# Side-chain changes in a nanobody directed at a DUF5678 protein

The target was a DUF5678 domain-containing protein from the Patescibacteria group, possibly represented here by a single domain. The site centred on a loop near the C-terminus of this sequence and included neighbouring helical residues.

Target sequence: MTKYKKYFQEMRGANQEAFKQFRKIHDLFATDRVRYQDDFNREGQKIMEIIQEWEKRLCSRMEGGKNSVYSANLSEKFRNEIRSEFPKIDLVGVRLTFAA

Starting nanobody (VHH) sequence: ELQLVESGGGLVQAGGSLTVSCAASGFTFSSHWLGWSRQAPGKERELVAAISSGGLTEYADTVKGRFTISRDNAKNTLYLQMNSLKPEDTAMYYCAAADSRSRYIDLLGDAYWGQGTQVTVSG

Predicted structure:
Amino acid sequence: MTKYKKYFQEMRGANQEAFKQFRKIHDLFATDRVRYQDDFNREGQKIMEIIQEWEKRLCSRMEGGKNSVYSANLSEKFRNEIRSEFPKIDLVGVRLTFAA
Amino acid sequence: ELQLVESGGGLVQAGGSLTVSCAASGFTFSSHWLGWSRQAPGKERELVAAISSGGLTEYADTVKGRFTISRDNAKNTLYLQMNSLKPEDTAMYYCAAADSRSRYIDLLGDAYWGQGTQVTVSG
Repeated sequence: MTKYKKYFQEMRGANQEAFKQFRKIHDLFATDRVRYQDDFNREGQKIMEIIQEWEKRLCSRMEGGKNSVYSANLSEKFRNEIRSEFPKIDLVGVRLTFAA
Repeated sequence: ELQLVESGGGLVQAGGSLTVSCAASGFTFSSHWLGWSRQAPGKERELVAAISSGGLTEYADTVKGRFTISRDNAKNTLYLQMNSLKPEDTAMYYCAAADSRSRYIDLLGDAYWGQGTQVTVSG
């Protein structure tokens, strides 16, 4: 298990109810975007705030000094672990209106 | 200054293929949602395809399986590969960009657009 997957699991464990609710709405949104768009954005925004706080902690802990390139790589790897579990997470707060 | 320049449009026979490109400058390309929209004469502009900063792709049902959106962050370039073209695909094609760090992203609404490139499918 990578340290990024372990860190993601720690974040989920500390925020169990929020991630449980988001998993439910994320999976519903994947089946019917129009119906669940508003719920997805509302629950997803809560998740994005948690992710941003944990990402800041990860980057601050590892930056220790002047290595912002190292910090950017850590952030990308953490985000990729999240995307592997929540493939639609990049769509939080995004309106993609396709013609029927 | 932020610029989006589409190119690669032209006349193509039905069933043919064409790739359109969008060259971007003046912003951090890798941190943006990108997309292609199109507008046929007398019709409203419609979103065709979109790609996130993380590589998630989304397509209109009318183009799924025929069109492929991709991005090359090293070249600040967005692509749309169009296969099995139909006369109904005839339109002006616009690329769009929106900062992924924005709280609200709407690629048809509050996005930057280019001037467009014309694709005409005869057939």

All structures were modelled, and every statement about binding came from a computed assessment of the interface, with nothing measured. Residues were numbered sequentially along each chain, without an antibody numbering scheme.

In the starting model, binder W33 and S52 hydrogen-bonded to target D90, and binder E58 formed salt bridges with target R33 and K88. CDR3 ran alongside target G93 to L96, while framework residues met target L96, F98 and A99. Each step was built on and compared with the reference, the best design up to that point.

## CDR2 and the CDR3 backbone pairing

Step 1, E58L/I105Y, was predicted to bind far worse. In the reference, binder E58 paired with target R33 and K88, and binder I105 lay against target V94 while making backbone hydrogen bonds with G93 and R95. Leucine cannot form salt bridges, and tyrosine may have crowded the paired backbones. The variant could not be placed reliably on the target, however, and neither change could be singled out.

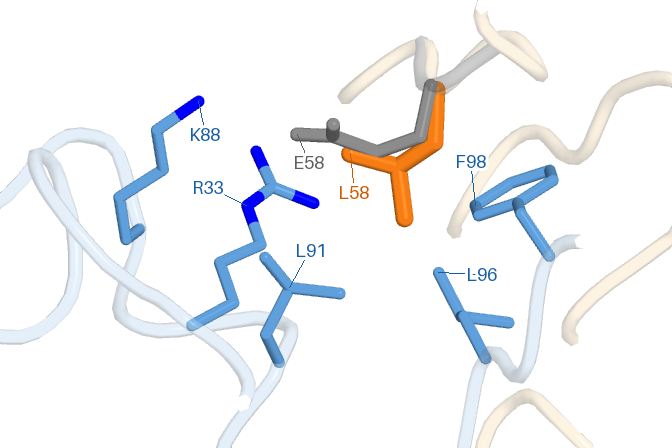
E58L overlaid on the reference pose near target R33, K88 and L96, with the old side chain gray, the new one orange and target residues blue. Dashes in these pictures mark polar contacts in a single prediction; the text goes by what most predictions agree on, which may be fewer bonds.

In step 2, I105L/D110N left predicted binding about the same, and the reference was kept. Binder L105 still met target V94 and bonded to the backbone of R95, though no longer to G93. Binder residue 110 had no lasting contact in either form.

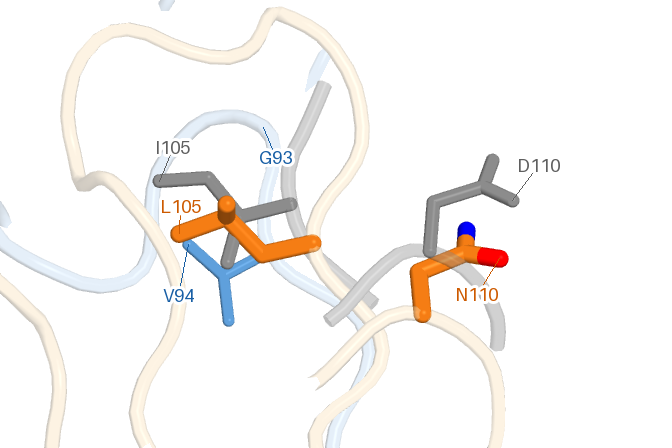
I105L/D110N with target G93 and V94.

With Y104W/I105T in step 3, predicted binding was far weaker. Binder Y104 and I105 had rested on target R95 and V94, respectively, whereas the variant had no dependable pose. The larger indole may have fitted poorly, or the small, polar threonine may have covered V94 less well.

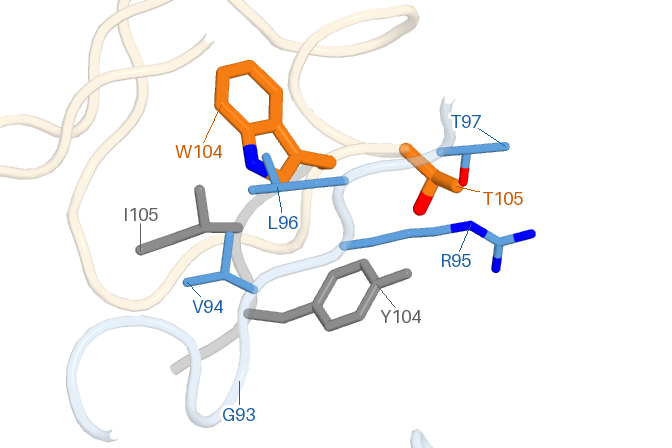
Y104W/I105T overlaid on the reference pose beside target G93 to T97.

## The rim and the hydrophobic patch

Step 4, S30G/L108D, made no appreciable difference to predicted binding and was not carried forward. Binder S30 had no steady partner, L108 only grazed target T97, and neither replacement engaged the target. Elsewhere, binder Y104 gained a hydrogen bond to target R95, and binder E46 lost contact with target A99.

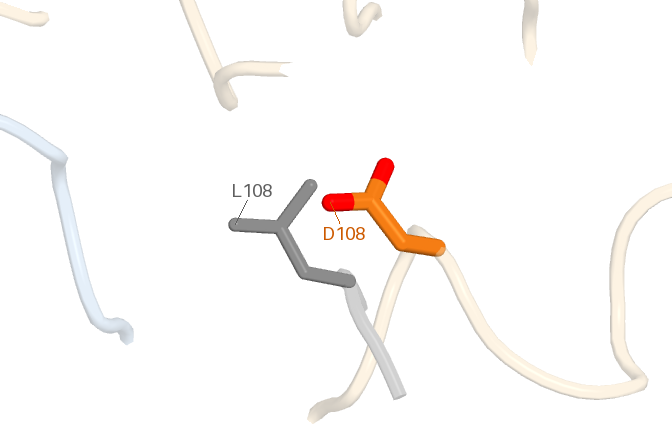
L108D, with the reference binder overlaid on the variant's pose.

The A50Q/R103Q variant of step 5 was predicted to bind much worse. Binder A50 had pressed its methyl group against target L96, while binder R103 only brushed target G93. A long, polar glutamine plausibly did not fit beside L96, but the variant's placement was uncertain and the changes were not tested separately.

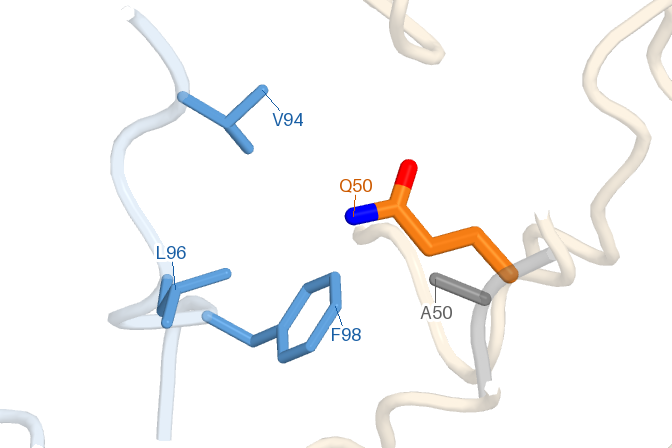
A50Q with target V94, L96 and F98.

After Y59V/Y104T in step 6, predicted binding was essentially unchanged, and the reference stood. Binder residue 59 stayed at the fringe of target F98. Binder T104 gave up the tyrosine's packing on target R95 and just reached G93, suggesting that a ring was dispensable there in this background.

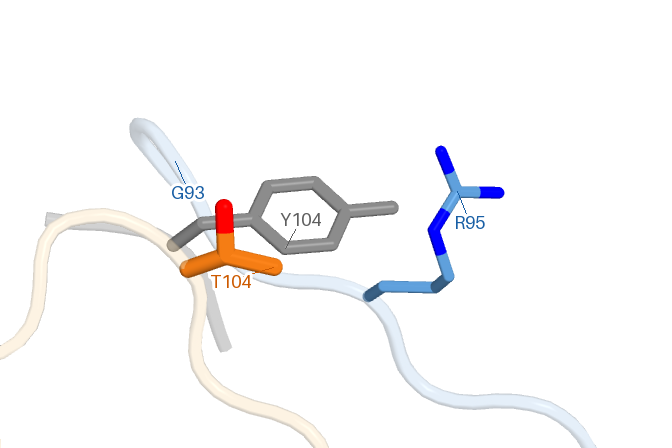
Y104T with target G93 and R95.

Step 7 combined L56F/Y104L and gave far weaker predicted binding. Binder L56 had contacted target L91, and binder Y104 target R95, but no reliable arrangement emerged for their replacements. Because step 6 had tolerated losing the ring at 104, crowding by F56 was a reasonable suspect, although L104 could not be excluded.

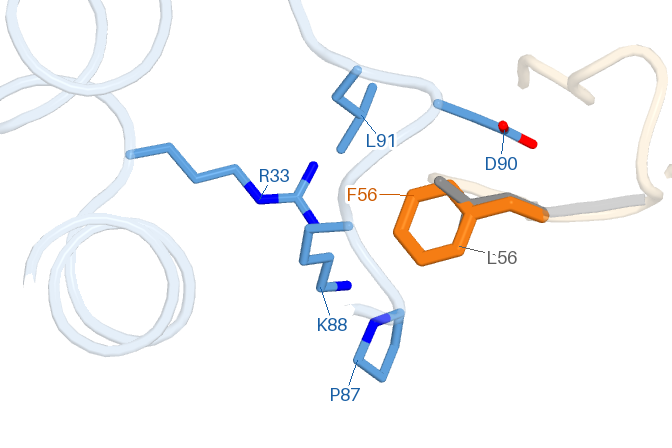
L56F overlaid on the reference pose near target P87, K88, D90 and L91.

In step 8, H32Y/S102N was predicted to bind better and became the reference. Neither binder position held a steady contact with the target before or after, but binder L107 gained a backbone hydrogen bond with target R95. Direct contacts at the changed positions did not explain the result, which may have reflected an effect on loop shape.

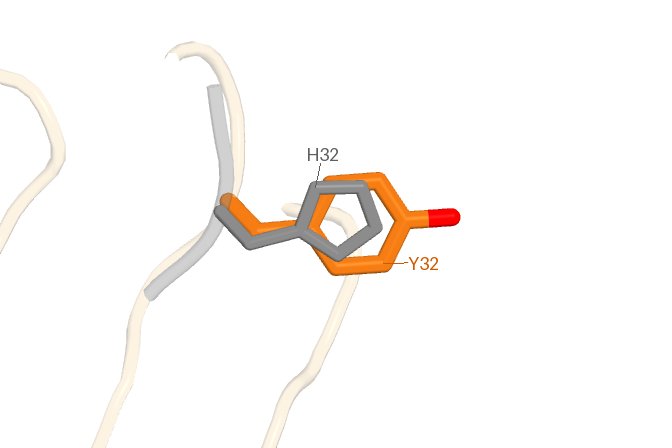
H32Y in CDR1 of the binder.

## Around target R33 and K88

Predicted binding was much weaker for E58D/D106Y in step 9. Binder D58 kept the salt bridge with target R33 but lost the one with K88, probably because aspartate is one methylene shorter. Binder Y106 lay against target R95, as D106 had. The hydrogen bond from binder W33 to target D90 also disappeared, as did the packing of binder L47 and Y104 on target L96 and G93, respectively. Either change could have contributed.

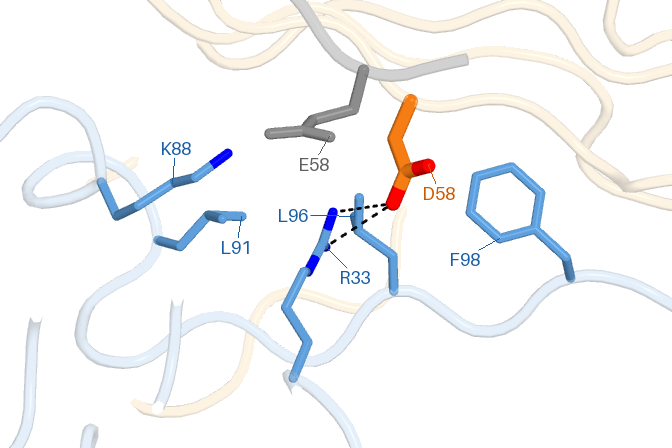
E58D with target R33, K88, L96 and F98.

Step 10, E58Q/Y59F, was also predicted to bind far worse. Binder Q58 hydrogen-bonded to target R33 and lay on L91, L96 and F98, but being neutral it formed no salt bridges. Binder F59 remained marginal to the interface. In CDR3, Y104 lost contact with target G93, and L107 lost its backbone bond to target R95. Together with steps 1 and 9, this suggested that position 58 needed both the charge and the reach of glutamate.

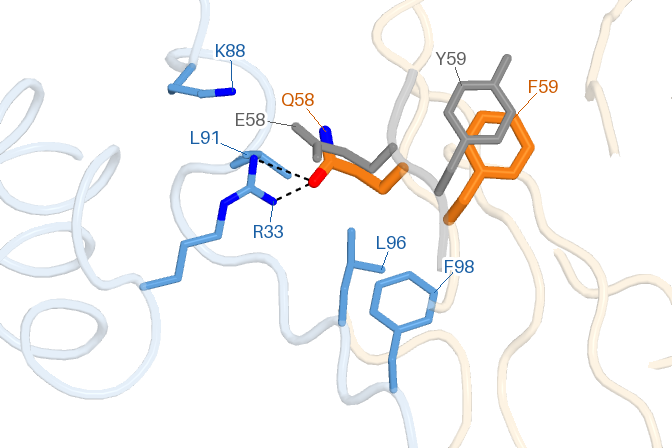
E58Q/Y59F with target R33, K88, L91, L96 and F98.

## CDR3 along the target loop

With I105L/L107F in step 11, predicted binding was stronger, and this variant replaced the reference. Both binder positions kept their backbone hydrogen bonds, with L105 on target V94 and F107 on target L96. The improvement came despite losing the bond from binder W33 to target D90 and the contact of binder D106 with target R95. As I105L had been part of a neutral pair in step 2, fuller coverage of L96 by the phenyl ring was a plausible but unisolated cause.

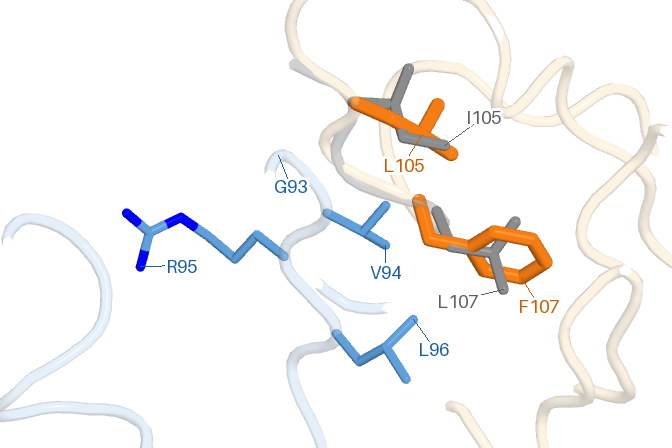
I105L/L107F with target G93 to L96.

Step 12 introduced G54M/Y104F and was predicted to bind worse. The backbone of binder G54, in CDR2, had hydrogen-bonded to target D90, whereas M54 leaned on target R83 instead. Binder F104 still met target G93 but, lacking the hydroxyl, made no hydrogen bond to R95. Either lost bond might have accounted for the decline.

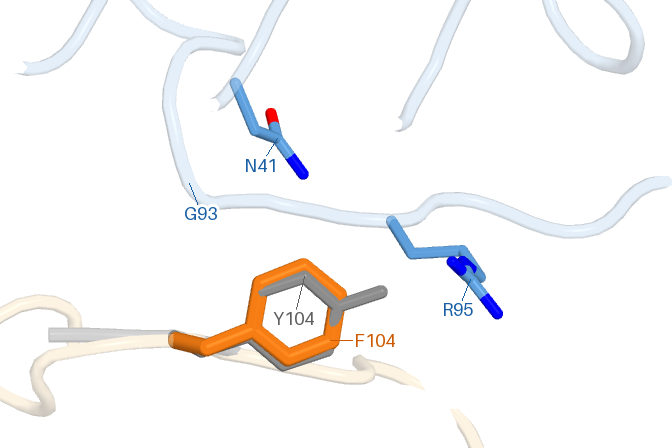
Y104F with target N41, G93 and R95.

In step 13, Y59F/L105I strengthened predicted binding and was adopted as the reference. Binder F59 still only skimmed target F98, and the restored I105 made the same contacts as leucine. The gains lay elsewhere: binder W33 recovered its bond to the backbone of target D90, and binder Y104 reached target N41. The β-branched isoleucine may have steadied an extended backbone, although its effect was not separated from that of F59. The result also made Y59F a less likely cause of the decline in step 10.

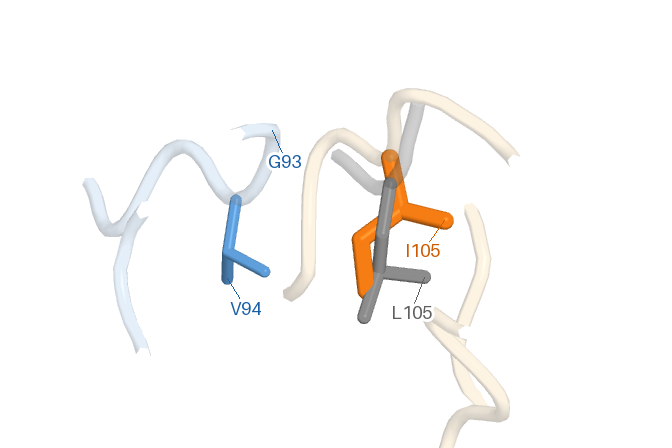
L105I with target G93 and V94.

## The CDR2 turn at target D90

Step 14, G55A/S100A, was predicted to bind about as well as the reference and was not retained. Binder positions 55 and 100 made only glancing contact with target D90 and V94, respectively, before and after. These small changes at the periphery appeared to be tolerated.

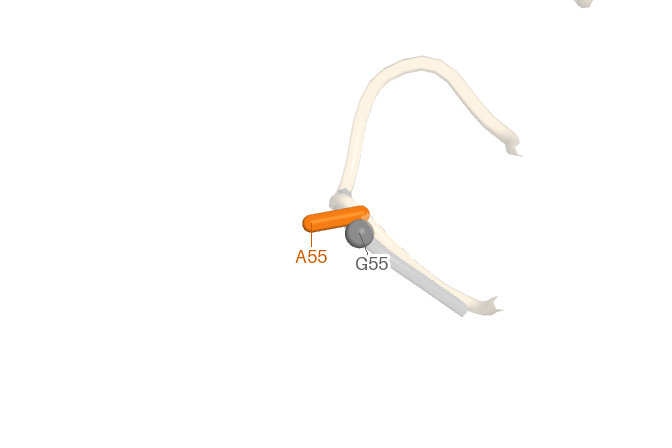
G55A in CDR2 of the binder.

For S52N/L56Y in step 15, predicted binding was weaker. Binder N52 kept a hydrogen bond to target D90 but lost the serine's close packing. Binder Y56 stayed on target L91 while exchanging K88 for D90. Target D90 also lost its hydrogen bonds with binder W33 and G54 and its packing with W33, suggesting that the larger side chains disturbed a snug arrangement.

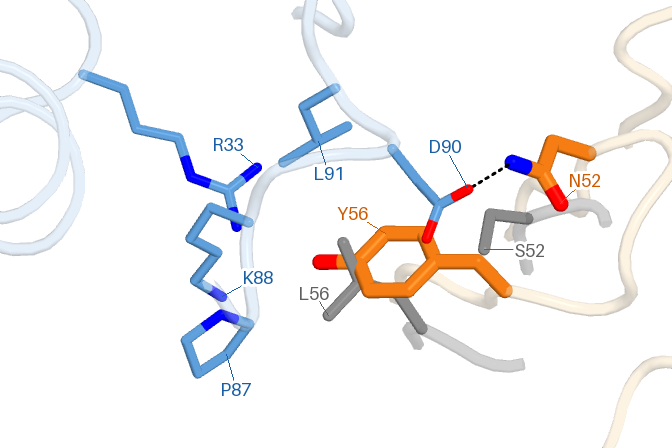
S52N/L56Y with target K88, D90 and L91.

Step 16, G54Y/F107Y, gave far weaker predicted binding. Binder Y54 lay against target R83 and D90 without the glycine's backbone bond to D90, and binder W33 lost its bond to the same residue. Binder Y107 retained the phenylalanine's contacts. As in step 12, a bulky residue at 54 may have distorted the turn, though a hydroxyl near target L96 could also have been costly.

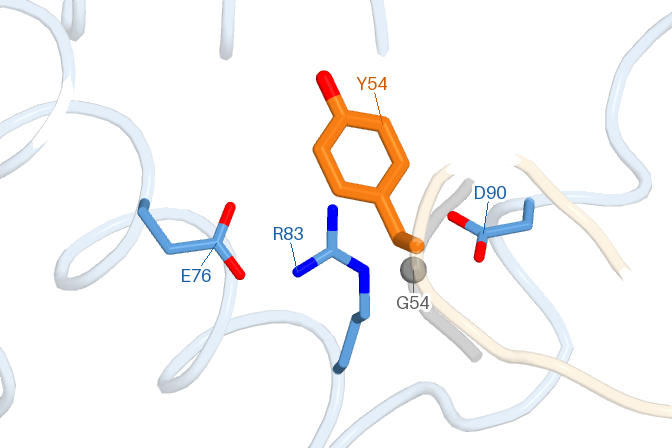
G54Y with target E76, R83 and D90.

## The interface as a whole

The best design was that of step 13. It carried H32Y/Y59F/S102N/L107F relative to the start and was predicted to bind far better than the starting nanobody.

Final nanobody sequence: ELQLVESGGGLVQAGGSLTVSCAASGFTFSSYWLGWSRQAPGKERELVAAISSGGLTEFADTVKGRFTISRDNAKNTLYLQMNSLKPEDTAMYYCAAADSRNRYIDFLGDAYWGQGTQVTVSG

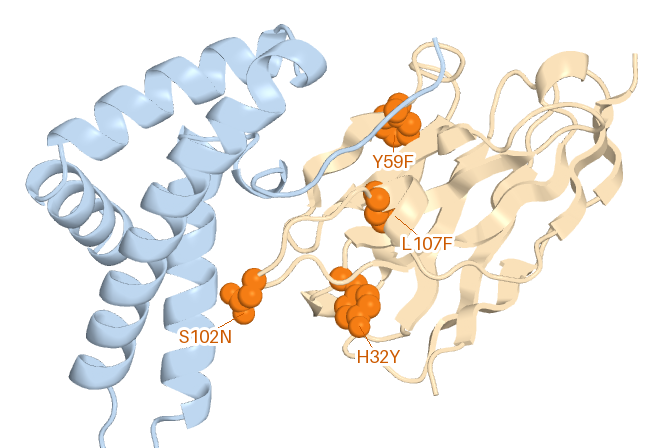
The whole final complex, with the target pale blue, the binder pale orange and side chains that differ from the start as orange spheres.

The predictions favored a binder that paired its CDR3 backbone with target G93 and R95 and covered the hydrophobic target residues L91, V94, L96 and F98. Isoleucine or leucine suited binder position 105, and the best designs had phenylalanine at 107, with binder W33, L47, A50, L56 and A60 completing the nonpolar surface. Two polar anchors accompanied this packing: binder E58 bridged target R33 and K88, and binder W33, S52 and G54 hydrogen-bonded to target D90. Binder Y104 added a bond to target R95, while Y32, F59 and N102 accompanied improvements with little or no direct contact.

The predictions disfavored variants that shortened or neutralized binder E58, put bulky residues in place of G54, enlarged A50, S52 or L56, or placed tyrosine or threonine at 105. Because every step joined two changes, these preferences remained inferences. Overall, the models favored compact residues around target D90, a long acidic side chain between its R33 and K88, and closely fitting nonpolar side chains along its loop.